# A nanobody against a YbaB/EbfC family protein

The target is a YbaB/EbfC family nucleoid-associated protein from Spirochaetota, possibly a single domain of it.

Target sequence: MFDLKKILEQANKIKAKSEQLKQTLSTIEIEGKAGGDFIIIKGLASGNITSVTISDELWNLKDKEMMQAMILGAVNNFLATQKEKIEELSREQMGDLDIPDIFNSFIK

Starting nanobody: EVQLQASGGGLVQPGGSLRLSCAASGIDLRFTVMSWYRQAPGKQREVVATISSRGSTKYQDSVEGRFTISRDMAKNTVYLQMNSLKPEDTAVYFCNARAFFGDSSEYWGQGTQVTVSS

Co-folded model of the target and the binder:
């Protein structure tokens, strides 16, 4: 038995939860770091960067290549943290979807 | 699990030498800045020497010319050669690692005591 209503209901639920996820991410502050406190990048889990901090210790080393490596590391750390937060909240918001039940309807 | 094992401290006379070692495990020195810090009694911990992931070095003014930081990539170990030691060099010495890949964290070793006295 094909159940188009149930498929459309799940699609609408996914859309609503996706919109809720975006709103929630925009309220969550995250950070990315390199070398501990050498570089700290702060921003919203939705993606906007709000501050960059360079420690006096790193600045005083006067080493351009080290600075570049630390900035790159902090950016990558921020992106990894964002990914983890998105995955965590996606599991929480998608956990009550009835996807397996739809597939079971087709198997018999 | 990152571990830093500092060793090589001891008692030495003024003018003497010591070589500190910091064996690192669980960390890749190609993506890590290594430093030696020291803390004398009643004072704040201070950086003494730093070696970048590419091998460039920087020293605190008071030790430049007397101390040399180096590393052995094959042994994953960082060294501090301390020459012409003075009583004011007496402190607990700590190795420090600052990663900029993976966890991008800061790690501290256990301290090793250096005492410069007659």
């Amino acid at each position: 038995m094909f159940d188009l209503k149930k498929i459309l209901e799940q699609a609408n639920k996914i859309k609503a939860k996706s919109e809720q996820l975006k709103q929630t991410l925009s309220t969550i502050e995250i950070e990315g770091k390199a070398g501990g406190d050498f570089i700290i990048i702060k921003g919203l889990a939705s993606g906007n960067i709000t501050s960059v901090t360079i420690s006096d210790e790193l600045w005083n080393l006067k080493d351009k290549e080290m600075m570049q490596a630390m900035i790159l590391g902090a950016v990558n750390n921020f992106l990894a943290t964002q990914k983890e937060k998105i995955e965590e909240l996606s599991r929480e918001q998608m956990g009550d979807l009835d996807i397996p039940d739809i597939f079971n309807s087709f198997i018999k | 699990e990152v571990q830093l094992q500092a060793s090589g401290g001891g008692l030495v006379q003024p003018g003497g030498s010591l070589r500190l070692s910091c064996a690192a495990s669980g960390i890749d020195l190609r993506f890590t800045v290594m430093s030696w810090y020291r803390q004398a009694p009643g004072k704040q911990r201070e950086v003494v020497a730093t070696i970048s992931s590419r091998g460039s070095t920087k020293y605190q003014d008071s030790v430049e010319g007397r101390f040399t930081i180096s590393r052995d990539m094959a042994k994953n170990t960082v060294y501090l050669q301390m020459n012409s030691l003075k009583p004011e060099d007496t402190a607990v010495y700590f190795c420090n690692a600052r990663a900029f890949f993976g966890d991008s964290s800061e790690y501290w070793g256990q301290g090793t005591q250096v005492t410069v006295s007659s």

Numbering is sequential along each chain, and residues are the nanobody's unless called the target's. CDR3 lies along the target's Gly35–Phe38 loop and reaches the helix bearing target Ala69 and Met70. CDR1 meets target Phe38, Met66 and Met70, while CDR2 sits against target Leu61, Asp63 and Glu65.

Nothing here has been made or tested, so all structures and binding effects are predictions. Each design is compared with the parent, the best design so far.

## CDR3 and CDR2 across the loop and helix

The first design has glutamine in place of Arg98 and tyrosine in place of Phe100. Arg98 hydrogen-bonds to the target's Gly35 backbone, rests on target Phe38 and forms salt bridges with target Asp37 and Glu57. Phe100 covers target Ala69 and Met70. Binding is predicted to diminish sharply, and no reliable pose emerges. Neutral glutamine cannot form those salt bridges, a possible cause.

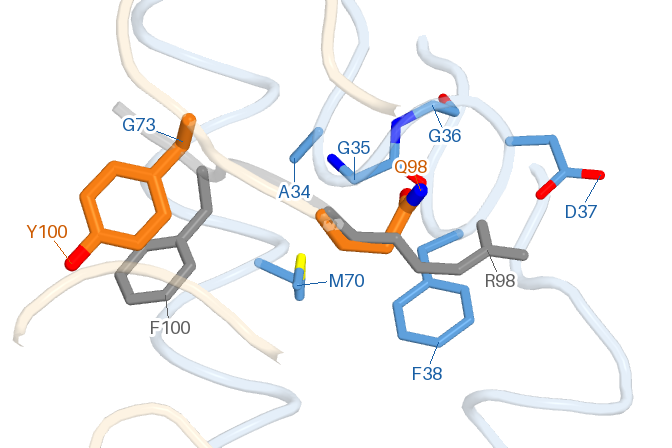
Gln98 and Tyr100 laid onto the parent's pose near target Gly35, Asp37 and Met70, with old side chains gray, new ones orange and target residues blue. The close-ups each come from a single predicted structure, whose polar contacts are dashed; the text counts only contacts that most of the models share.

Tyrosine in place of Phe100 returns, now with arginine in place of Gly102, which grazes target Asn77. Predicted binding is essentially unchanged, so the parent stays. Tyr100 keeps the old contacts and adds target Ala34 and Met66, while Arg102 finds no lasting partner. Tyrosine's acceptance here points to Gln98 as the earlier problem.

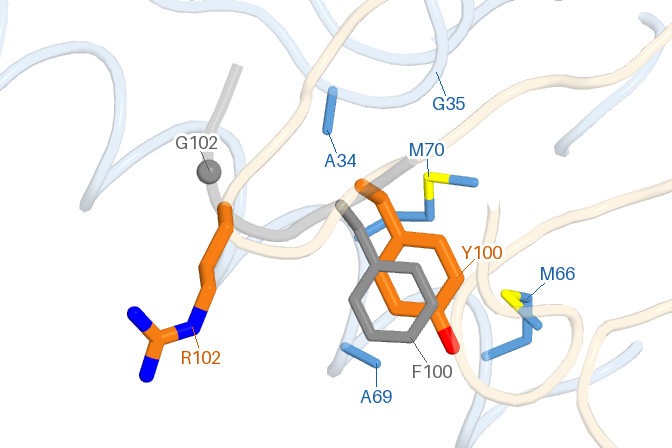
Tyr100 and Arg102, with target Ala34, Met66, Ala69 and Met70.

Next come tryptophan in place of Ser52, which brushes target Asp63 and Met66, and valine in place of Gly102. The pair is predicted to stabilize the complex and is carried forward. Trp52 hydrogen-bonds to target Asp63 and spreads over target Glu65, Met66 and Ala69, though Ser56 loses its own bond to that aspartate. Val102 still only skims the target. The broad indole probably fills space that serine leaves open, but neither mutation is tried alone.

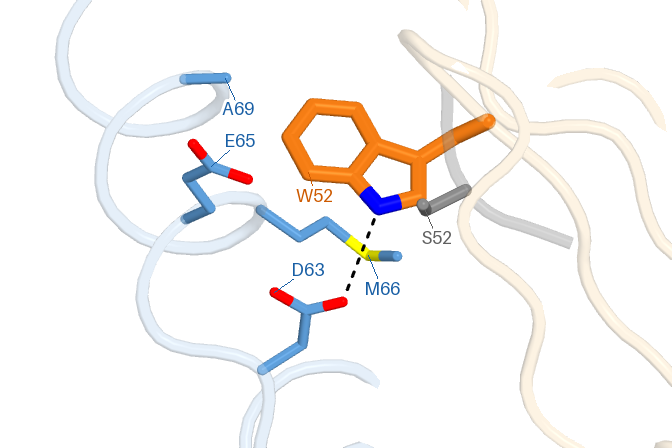
Trp52 beside target Asp63, Glu65, Met66 and Ala69.

Valine in place of Arg98, on the target's loop, accompanies tryptophan in place of Phe100, on its helix. Severe destabilization of the complex is predicted, with no dependable pose. Valine lacks arginine's reach and charge, and tryptophan may be too bulky.

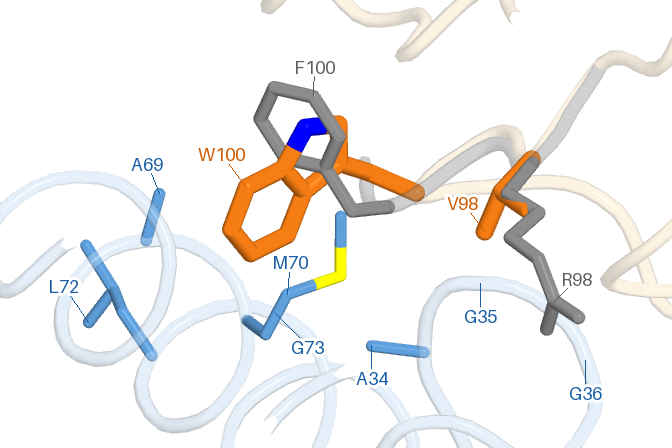
Val98 and Trp100 laid onto the parent's pose near target Gly35, Ala69 and Met70.

Another design has histidine in place of Arg98 and isoleucine in place of Ser104, which touches target Lys33 and pairs its backbone with target Gly35 and Gly36. This is predicted to diminish binding greatly, and the nanobody cannot be placed with confidence. Histidine is short and mostly neutral, and branched isoleucine could disturb the backbone pairing.

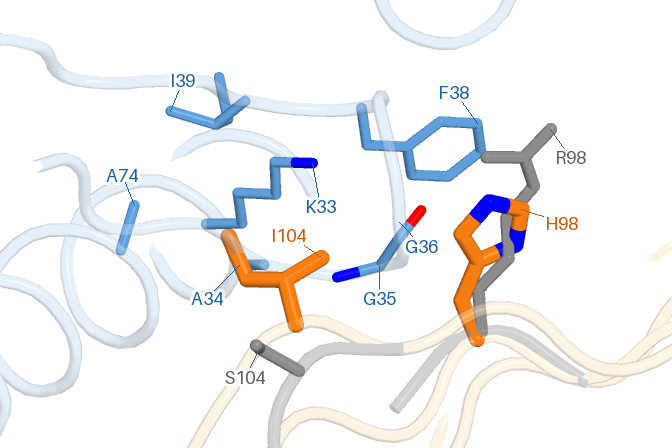
His98 and Ile104 laid onto the parent's pose near target Lys33, Gly35 and Phe38.

Lysine in place of Arg98, the partner of target Asp37 and Glu57, comes with threonine in place of Phe100, over target Ala69 and Met70. The predicted result is a much less stable complex with no settled pose. Lysine keeps the charge but lacks the flat, multiply bonding guanidinium group, and threonine covers little hydrophobic surface. Either could matter.

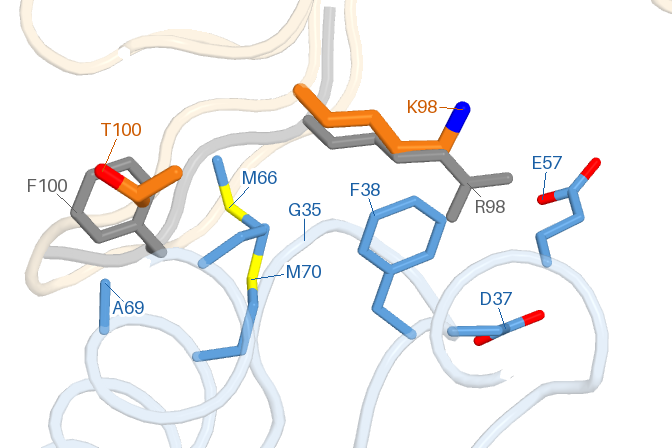
Lys98 and Thr100, with target Asp37, Glu57, Ala69 and Met70.

## The face around target Met66 and Met70

Phenylalanine in place of Trp52, which bonds to target Asp63, is paired with aspartate in place of Phe100, which contacts target Met70. Together they are predicted to destabilize the complex heavily, leaving the pose uncertain. Phenylalanine has no ring NH to donate, and aspartate would bring charge onto a nonpolar patch.

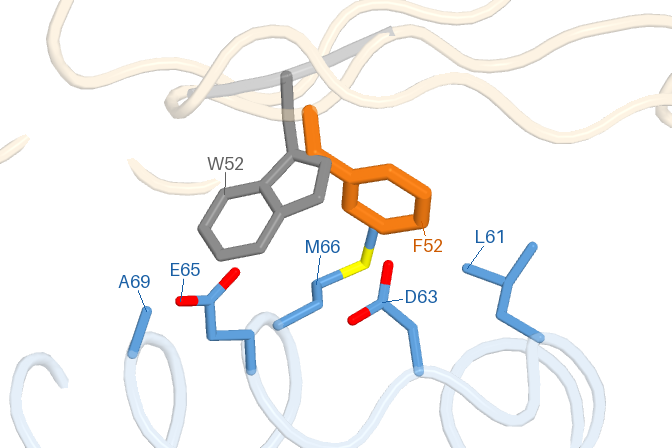
Phe52 laid onto the parent's pose near target Asp63, Met66 and Ala69.

Val33 lies against target Met66 and Met70, near Phe100. With methionine in place of Val33 and isoleucine in place of Phe100, predicted binding diminishes steeply and no trustworthy pose remains. Both replacements are hydrophobic, so shape may matter as well as greasiness.

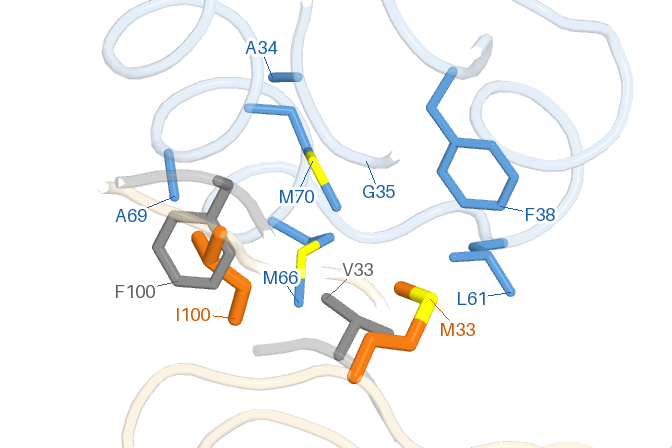
Met33 and Ile100, with target Phe38, Met66, Ala69 and Met70.

## CDR3 beside target Lys33, Gly36 and Asn77

Ser105 makes only glancing contact with target Gly35 and Gly36, and Glu106 sits near the like-charged target Asp37. Asparagine in place of Ser105 and aspartate in place of Glu106 are predicted to boost binding, and this design becomes the parent. Asn105 hydrogen-bonds to target Lys33, and Asp106 settles against target Gly36. The new bond may help, as may a shorter acid that eases repulsion. Elsewhere, Ser56 regains its bond to target Asp63, and Arg54 loses its salt bridge to target Glu65.

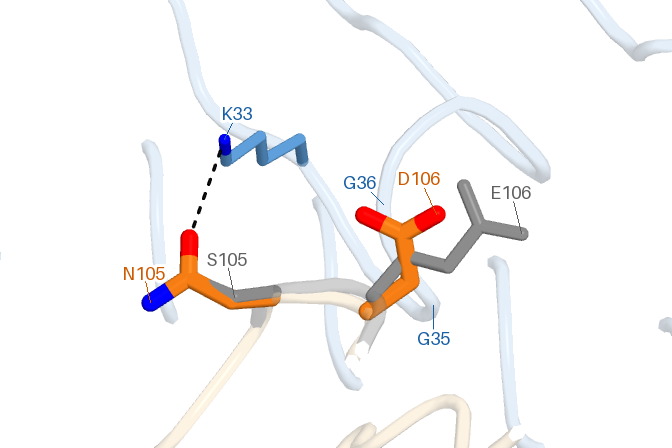
Asn105 and Asp106, with target Lys33, Gly35 and Gly36.

The next design has glycine in place of both Val102, which has no persistent contact, and Ser104, which touches target Lys33 and Asn77 and pairs with the target's loop. The complex is predicted to be stabilized, and both glycines are kept. The restored Gly102 bonds through its backbone to target Asn77, while Gly104 retains the backbone bond to target Gly36. Trp52 gains target Leu61 and Phe100 gains target Met66, although Val33 leaves both methionines. Glycine's flexibility may let CDR3 seat more closely.

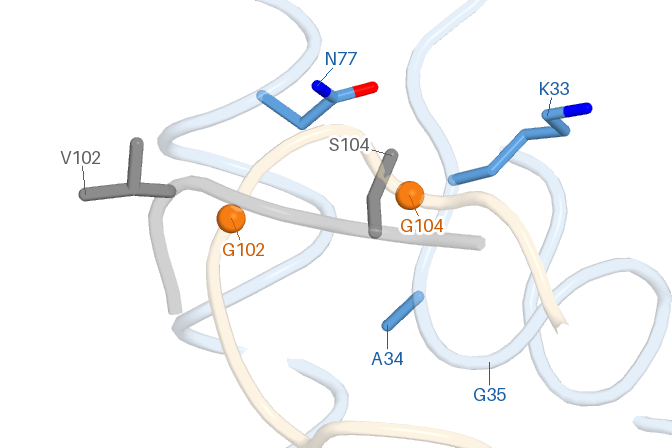
Gly102 and Gly104, with target Lys33, Gly35 and Asn77.

Leucine in place of Ala99 and glutamate in place of Gly102 alter residues whose backbones bond to target Gly35 and Asn77, respectively. The pair is predicted to diminish binding drastically. Both bonds survive and nearby packing only shuffles, so the contacts do not explain the loss.

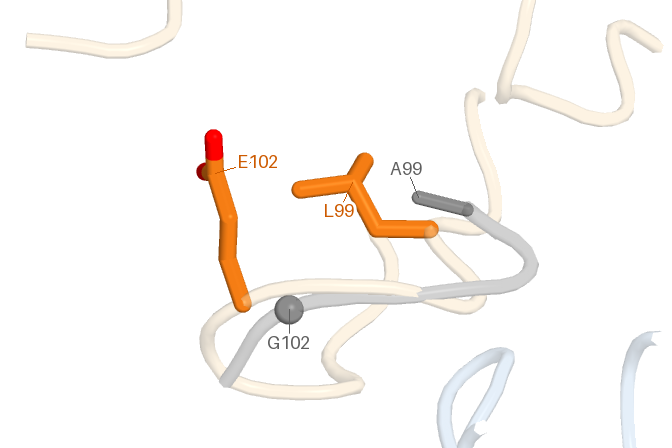
Leu99 and Glu102, with no target residue near enough to draw.

## CDR2, CDR1 and the middle of CDR3

Threonine in place of Trp52, which spans target Leu61, Asp63 and Met66, comes with serine in place of Gly104, the partner of target Gly36. This design is predicted to destabilize the complex. Ser104 adds bonds to target Lys33, Gly35 and Asn77, but Thr52 reaches only target Met66, and Phe101 lifts off target Ala69 and Gly73. Lost aromatic packing plausibly outweighs the extra bonds.

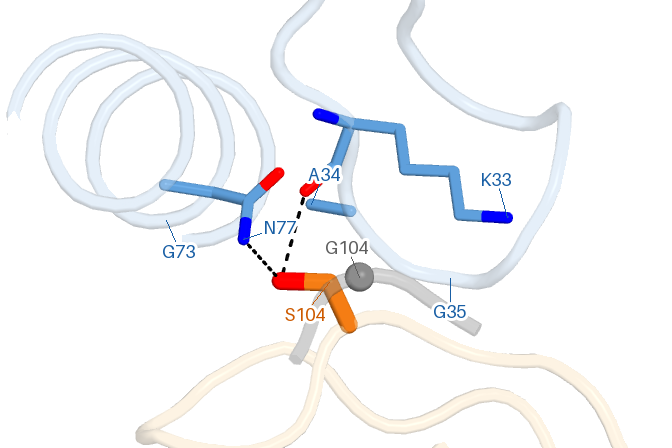
Ser104 beside target Lys33, Gly35 and Asn77.

Aspartate in place of Ser35, at the fringe of target Glu57, joins valine in place of Ala99, which pairs with target Gly35. A large drop in the complex's stability is predicted. Val99 keeps the backbone bond and Asp35 makes no stable contact, while Tyr37 and Val47 both lose target Glu57. Repulsion between the acids is one possibility, and crowding at position 99 is another.

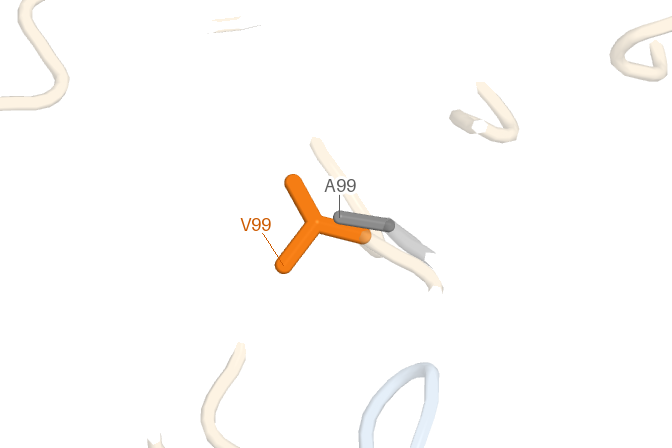
Val99, with no target residue near enough to draw.

Ser53 lightly touches target Asp63 and Met66, and Arg98 holds target Gly35, Asp37 and Phe38. Asparagine in place of Ser53 and tryptophan in place of Arg98 are predicted to diminish binding severely. The nanobody adopts a different pose, with Trp98 against target Ala34, Gly35, Met66, Ala69 and Met70, and Asn53 just skimming the target. Losing the salt bridge may release the original orientation.

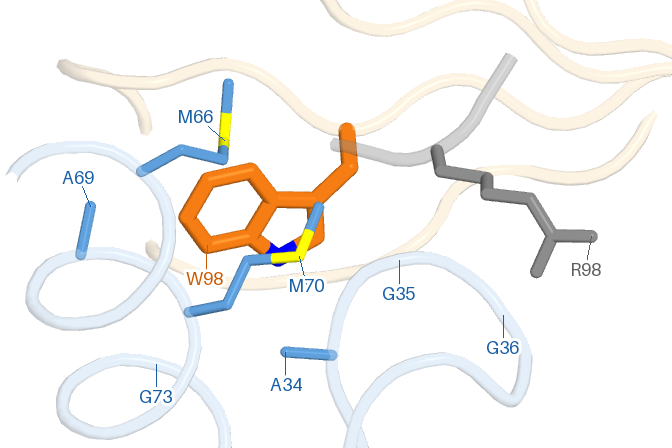
Trp98 among target Ala34, Gly35, Met66, Ala69 and Met70.

Tyrosine in place of Arg98, on the target's loop, is combined with asparagine in place of Phe101, which lies over target Ala69 and Gly73. The prediction is a greatly destabilized complex without a convincing pose. Removing both a salt bridge and a nonpolar contact probably accounts for it.

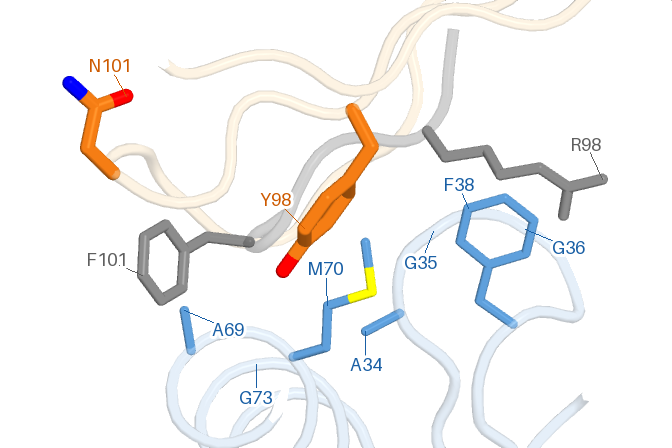
Tyr98 and Asn101 laid onto the parent's pose near target Gly35, Phe38, Ala69 and Gly73.

Leucine in place of Ser53, at the edge of target Asp63 and Met66, accompanies threonine in place of Asp103, whose backbone bonds to target Asn77. Binding is predicted to diminish substantially, and no clear pose is found. The old contacts offer little explanation, though Asp103 might help shape CDR3.

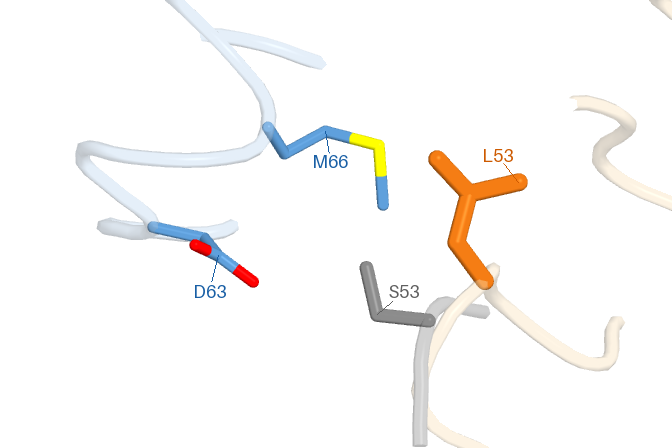
Leu53 laid onto the parent's pose near target Asp63 and Met66.

## What the target wants

The best design carries Trp52, Gly104, Asn105 and Asp106, with position 102 back at glycine. Its interface is modelled confidently, and it is predicted to bind far more strongly than the starting nanobody.

Final sequence: EVQLQASGGGLVQPGGSLRLSCAASGIDLRFTVMSWYRQAPGKQREVVATIWSRGSTKYQDSVEGRFTISRDMAKNTVYLQMNSLKPEDTAVYFCNARAFFGDGNDYWGQGTQVTVSS

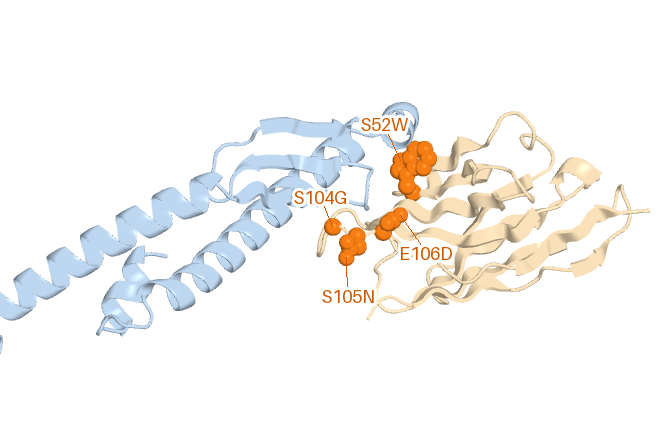
The final complex, with the target pale blue, the nanobody pale orange and side chains that differ from the start as orange spheres.

The predictions favor arginine at position 98, facing target Gly35, Asp37 and Phe38. Every design replacing it fares far worse, even with lysine, though each carries a second mutation. They also favor aromatic cover for the target's helix: Trp52 over target Leu61 and Met66, bonding to target Asp63, and Phe100 and Phe101 over target Ala69, Met70 and Gly73. Tyrosine appears acceptable at position 100.

The rest of CDR3 does best with small residues, Ala99, Gly102 and Gly104, whose backbones bond to the target's loop and target Asn77. Asn105 supplies a polar partner for target Lys33, and Asp106 a short side chain against target Gly36. On the evidence of paired mutations, the predictions discourage added bulk at position 99, non-aromatic residues at 100 and 101, smaller side chains at 52, and a new acid beside target Glu57.